A binding site that mixes greasy and charged side chains poses a chemical problem: a partner must cover the nonpolar surface without stranding polar groups away from water. Here the site lay on a UPF0113 domain-containing protein from Ignicoccus, and the binder was a nanobody. All structures and outcomes below came from prediction, not measurement, and real binding may differ.

Target: MSRVRPEAPSFRELARCLGAEPKVKLLRKGSSLCAGYSGCSFYVERKNAVTPGGVKLLARWAKRGVVKAPDERRAMLFLYGKDLFEFELVEPPCERGYVLVYWDDVLLGLGMIKKGIVLNLLDFGEFLRRGY

Starting binder: QVQLVESGGGLVQAGGSLRLSCAASGSTVSDYWMGWYRQAPGKQREVVATSLSKNFFYYADSVKGRFTISRDNDKNTVDLQMNNLKPEDTADYYCRAMGIEDNGGIADYWGQGTQVTVSS

This is the structural model for those sequences.
């Protein structure tokens, strides 16, 4: 049964939950948030929601909220937009339940633990398919 | 800092094969998610295949079983083997590298593209 994907958090909300403090300059542009050293190089938030780039940036600094898919098959299903019904908990999330989802050392995207399931909030498969 | 140069495009008849190559300089391909994207006239650019690591790959449904992406760390290249080509595969093909720089920024690099034309 397909389910409606829950909304992804803002970049700042996700950073707080993950305990991540990346050392980049941020520039607010309306409902978007851009990162870079000499200007707007890439967007970490659009429409008040974290982007794949934002998730990947925060992942480098994250201290909480990490799970792993149990095998390549489940990892691929997550990249195709499916929830993760089995997972290894590596770092417990904050109370909001946000988790970075990995297989091996590859970041697949962002989920939210709810009732023992990792709900797919944003997978890098969708980002890669769109080409932006 | 990272430069990507595609090669291997050309004209081929339907059912034929082509191998595209993406040469990277300025950093190693192992530092990045590497991908091939394509854009046909009047259409949006779309992903064809992505190498998430040297042993983990993603393919668009339209190319599964026909296209194979591969990395060669010694040559610092990412190749796309395209078999059983169809006219709908006609497009400009672009190499992409995405990664986290040592300074914490997210890098997103594109090549200039190589044209593939599949005649019926």

Residues are numbered sequentially along each chain, not by an antibody scheme. Each variant was built on and compared with the best design so far, called the reference.

## Variant 1: E101G

Put simply, E101G was predicted to make the binder stick more tightly, and it became the reference. In the binder's CDR3 loop, Glu101 had only grazed target Arg60. With glycine the pose shifted: binder Arg96 gained a hydrogen bond to the backbone of target Arg130, and binder Ile100 reached target Pro52 and Phe124. Glycine's flexibility may have let the loop settle.

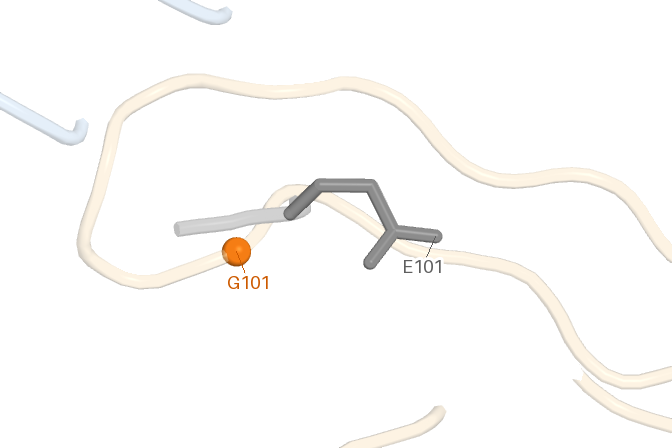
E101G, with the old binder laid onto the new pose, the old side chain gray and the new orange; target residues, blue in close-ups, are too distant to appear. Throughout, dashed lines are the polar contacts of just the one model drawn; the description keeps to bonds found in a majority of the models.

## Variant 2: F56L+D102I

After F56L+D102I, the binder showed a large predicted loss in affinity. Its CDR2 residue Phe56 had rested against target Glu72, Ala75, Met76, Leu79 and Trp103, while its Asp102 only brushed target Lys56 and Arg60. No reliable pose emerged, and the two swaps could not be judged separately.

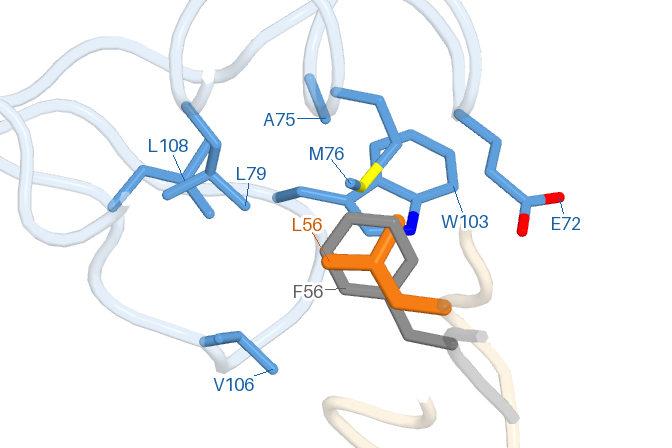
F56L beside target Met76, Leu79 and Trp103.

## Variant 3: D108F

Our model suggested that D108F hindered recognition of the target. Binder Asp108, in CDR3, traded its salt bridge with target Arg130 for packing against target Glu126, Phe127 and Tyr132. Binder Arg96 also lost its hydrogen bonds to the target backbone, so the new packing apparently did not repay the polar losses.

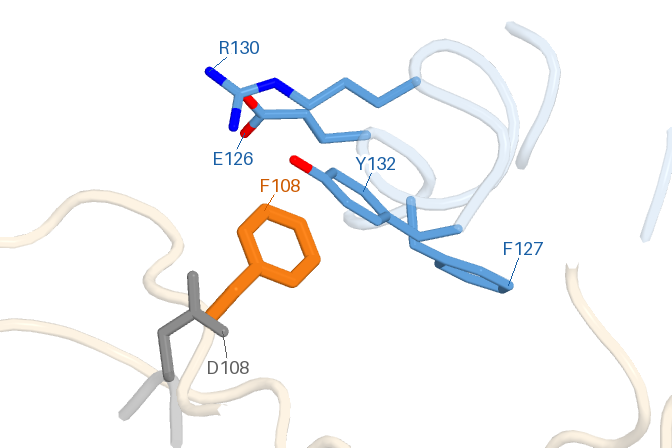
D108F with target Glu126, Phe127, Arg130 and Tyr132.

## Variant 4: W33L

Basically, W33L pushed predicted binding sharply downward. The binder's CDR1 Trp33 had spanned target Leu79, Val106, Phe124 and Leu128. Leucine gave no dependable pose, probably because it was too small to cover this hydrophobic patch.

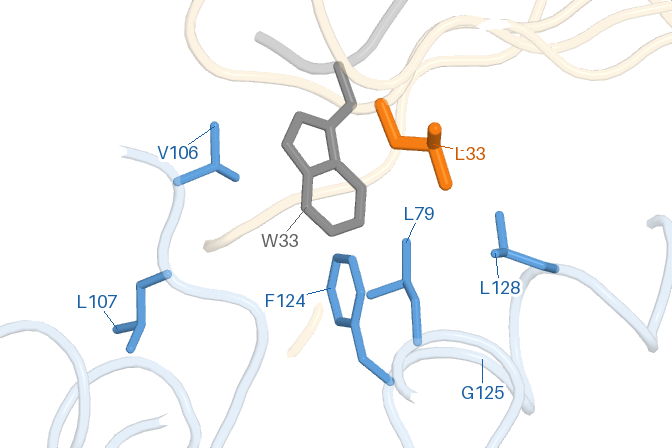
W33L near target Leu79, Val106, Phe124 and Leu128.

## Variant 5: N55Y+D102F

With N55Y+D102F, the binder's predicted affinity fell steeply. Its Asn55, in CDR2, and Asp102 had both sat at the polar margin, hardly touching the target. The model could not place this variant with confidence, and the old contacts did not explain why.

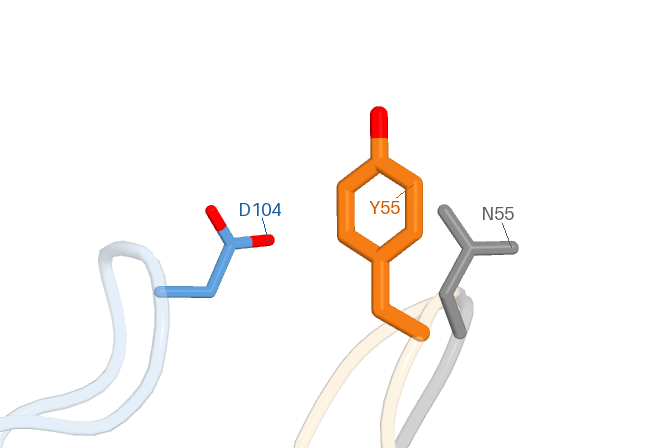
N55Y, laid onto the earlier design's pose, near target Asp104.

## Variant 6: G99N

G99N rendered the binder less potent at binding in the model. Neither glycine nor asparagine at this CDR3 position touched the target steadily. Binder Leu52 and Phe56 actually gained packing, so the contacts left the loss unexplained.

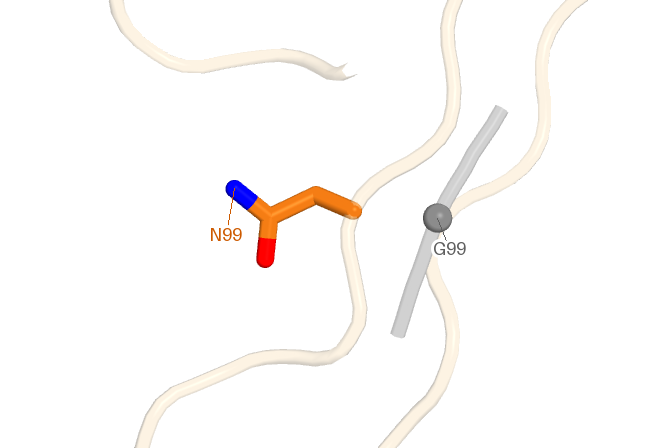
G99N, with no target residue near enough to draw.

## Variant 7: S53R+N103D

Put simply, S53R+N103D was predicted to make the binder stick far less tightly. In CDR2, arginine replaced a barely engaged serine and formed salt bridges with target Asp104 and Asp105. Binder position 103 still only grazed target Phe42, and binder Arg96 lost its bond to the backbone of target Arg130. Neither swap could be singled out, but new salt bridges evidently guaranteed nothing.

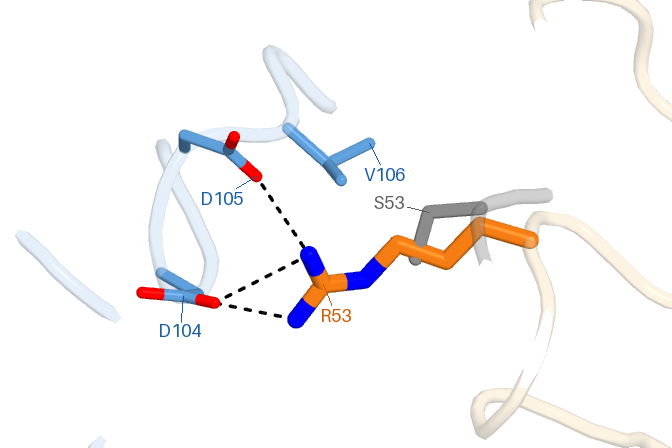
S53R with target Asp104, Asp105 and Val106.

## Variant 8: F56L

After F56L alone, modelled affinity dropped far below the reference. Leucine still reached target Glu72, Met76 and Trp103, but not Ala75 or Leu79. The broad ring seemed to fill this helix-lined pocket more completely.

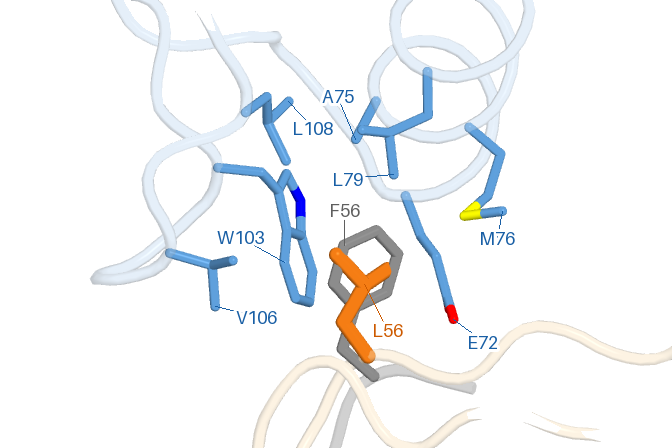
F56L among target Glu72, Ala75, Met76, Leu79 and Trp103.

## Variant 9: D102G+D108F

Our model suggested that D102G+D108F greatly enhanced recognition, and the pair joined the reference. Binder Gly102 made no steady contact, while Phe108 gave up the aspartate's salt bridge to lie against target Phe127 and Arg130. Binder Tyr58 also reached target Leu128. Since D108F alone had hurt, glycine perhaps freed CDR3 to seat the ring differently, although D102G was never tested by itself.

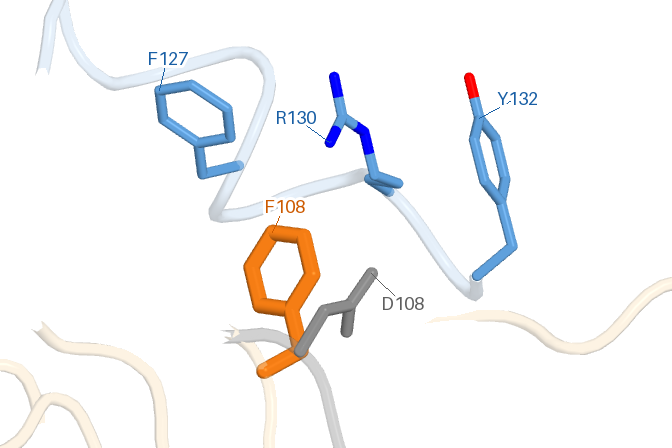
D108F with target Phe127, Arg130 and Tyr132.

## Variant 10: Y58F

Basically, Y58F drove predicted binding far downward. The binder's CDR2 Tyr58 had packed against target Met76, Tyr80 and Leu128 and hydrogen-bonded to Tyr80. Phenylalanine kept only Met76, the pose shifted, and binder Tyr37 lost its bond to the backbone of target Leu128. One hydroxyl thus appeared to help position the whole binder.

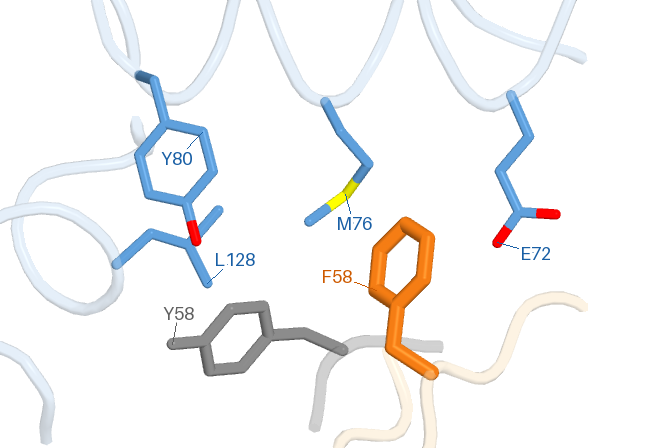
Y58F near target Met76, Tyr80 and Leu128.

## Variant 11: N55L

When the binder carried N55L, its computed affinity plunged. Asn55 had only brushed target Glu72, Trp103 and Asp104, yet leucine left no trustworthy pose. A greasy side chain may suit this acidic margin poorly, or asparagine may have supported the CDR2 turn.

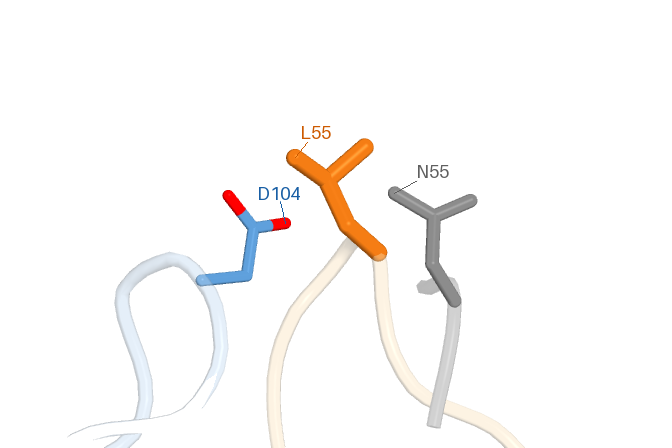
N55L beside target Asp104.

## Variant 12: F56L

F56L, on the updated reference, rendered the binder far less potent in the model. Leucine lost the ring's contacts with target Ala75, Leu79 and Val106. Gains elsewhere, including a backbone hydrogen bond between binder Gly102 and target Tyr43, apparently could not offset the underfilled pocket.

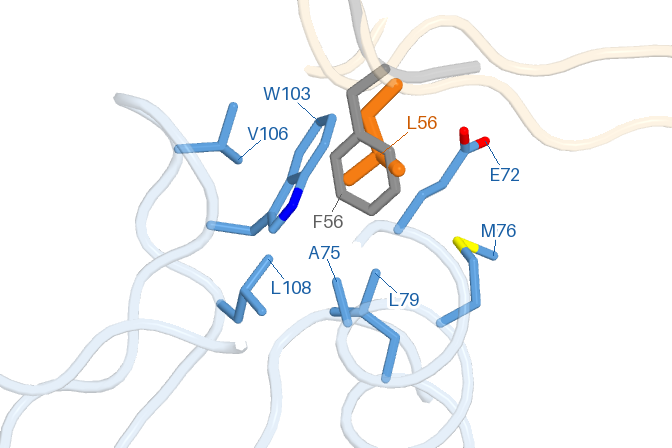
F56L with target Ala75, Met76, Leu79, Trp103 and Val106.

## Variant 13: L52W

Put simply, L52W was predicted to loosen binding greatly. The binder's CDR2 Leu52 had leaned on target Val106, and tryptophan yielded no credible pose. The larger ring probably lacked room.

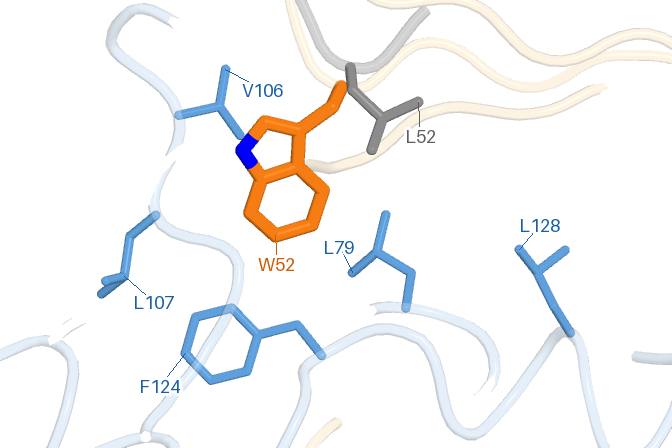
L52W near target Leu79, Val106 and Leu128.

## Variant 14: L52Q+R96E

After L52Q+R96E, predicted affinity was far lower, with no reliable pose. Glutamine put a polar group where binder Leu52 had met target Val106. Glutamate could not donate the hydrogen bonds that binder Arg96 had made to the backbone of target Phe127 and Arg130. Either change might have been responsible.

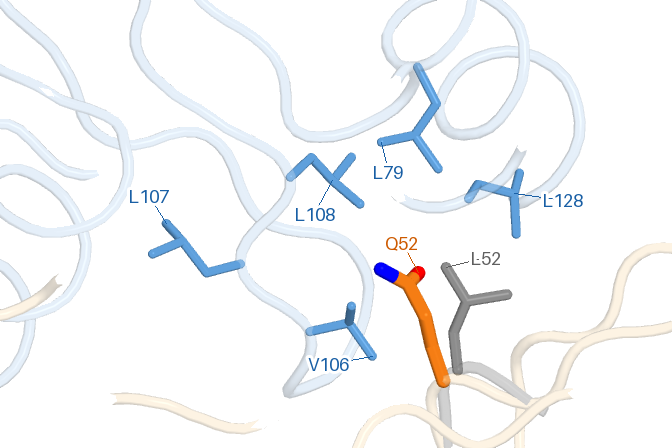
L52Q, laid onto the earlier design's pose, near target Leu79, Val106 and Leu128.

## Variant 15: G99N

Our model suggested that G99N now enhanced recognition, and it entered the reference. Where glycine had made no steady contact, Asn99 hydrogen-bonded to target Lys56 through both backbone and side chain. The binder's Gly102 backbone also engaged that lysine, and its Arg96 reached the backbone of target Tyr132. This swap had hurt before D102G+D108F, so the remodelled loop presumably brought it within reach of a partner.

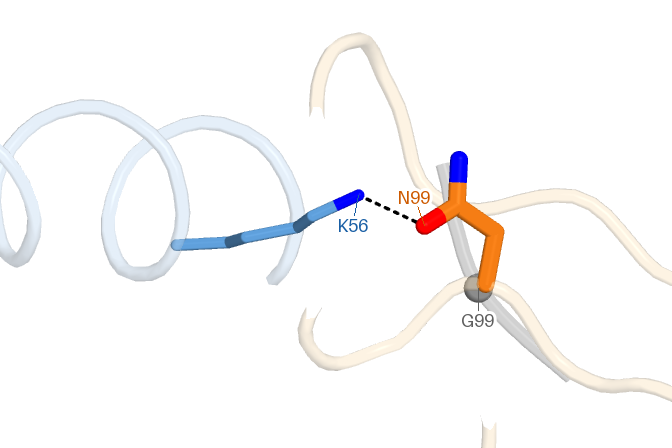
G99N with target Lys56.

## Variant 16: F56I

Basically, F56I pushed modelled binding downward. Isoleucine retained target Trp103 and Val106 but lost the helix from Glu72 to Leu79, as well as Leu108. Binder Ser53 and Asn55 also let go of target Asp104. Again, being hydrophobic seemed insufficient without the ring's reach.

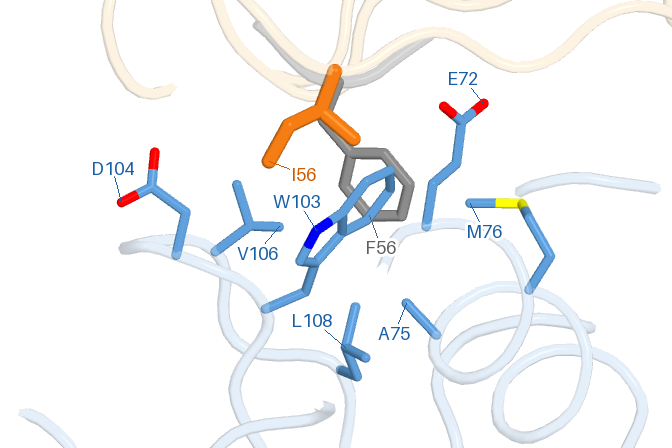
F56I among target Glu72, Met76, Trp103, Asp104 and Val106.

## Variant 17: W33F+G105E

With W33F+G105E, expected affinity fell a long way. Binder Phe33 kept target Val106 and Leu128 but missed Phe124. In CDR3, Glu105 exchanged glycine's backbone bond to target Lys56 for contacts with target Phe42 and Tyr43. Both losses were plausible causes, and neither was isolated.

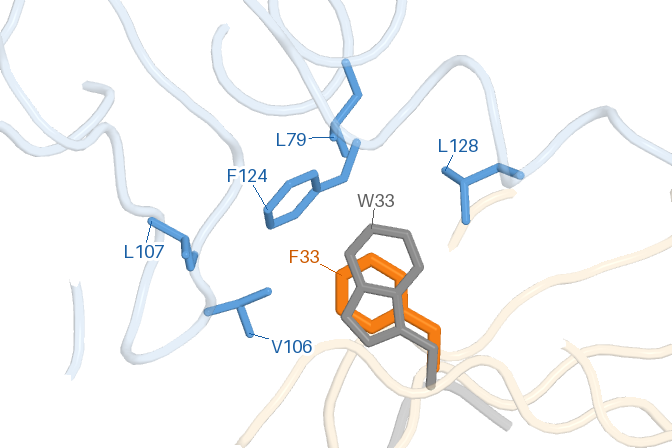
W33F near target Val106, Phe124 and Leu128.

## Variant 18: L52I+F108L

L52I+F108L rendered the binder less potent in the model. Binder Ile52 kept target Val106 and added Leu128, but binder Leu108 lost the ring's packing on target Phe127 and Arg130, merely grazing Tyr132. CDR2 also lost its contacts with target Asp104, so the blame could not be assigned to one swap.

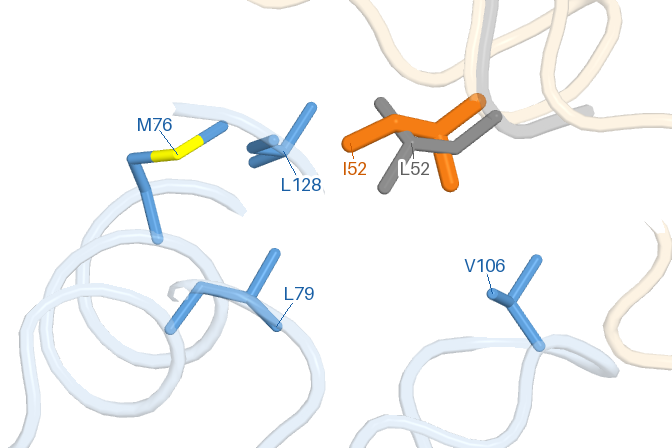
L52I near target Met76, Leu79, Val106 and Leu128.

## What this target wants

The best design was variant 15, carrying G99N+E101G+D102G+D108F. It had a confidently modelled interface and was predicted to bind far better than the starting nanobody.

Final binder: QVQLVESGGGLVQAGGSLRLSCAASGSTVSDYWMGWYRQAPGKQREVVATSLSKNFFYYADSVKGRFTISRDNDKNTVDLQMNNLKPEDTADYYCRAMNIGGNGGIAFYWGQGTQVTVSS

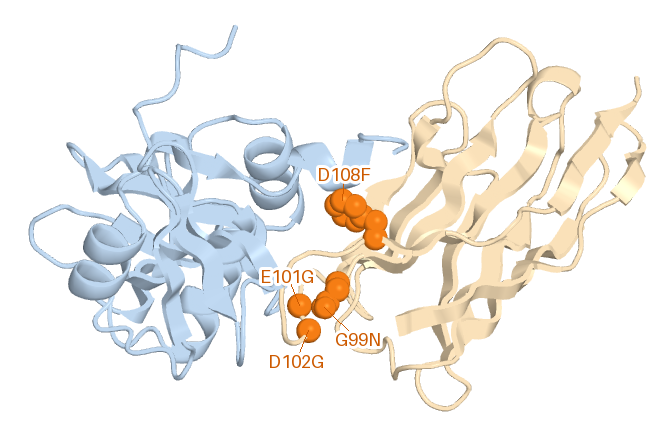
The final complex, with the target pale blue, the binder pale orange and the changed side chains as orange spheres.

The predictions favored three aromatic anchors on the binder: Trp33 over target Val106, Phe124 and Leu128; Phe56 in the pocket around target Met76, Leu79 and Trp103; and Tyr58, with its hydroxyl bonded to target Tyr80. Beside them, they favored a modest aliphatic residue at binder position 52 and a polar Asn55 near target Asp104. Binder Tyr37 and Arg96 supplied hydrogen bonds to the backbone of the target's C-terminal stretch.

In CDR3, the predictions favored a glycine-rich loop whose backbone, together with Asn99, hydrogen-bonded to target Lys56, while binder Phe108 covered target Phe127 and Arg130. Asn99 and Phe108 appeared only in improved designs that also had Gly102, so they were best treated as a set. The predictions argued against shrinking the anchors, removing the Tyr58 hydroxyl, crowding position 52, making position 55 greasy, or trusting a new salt bridge to improve a design.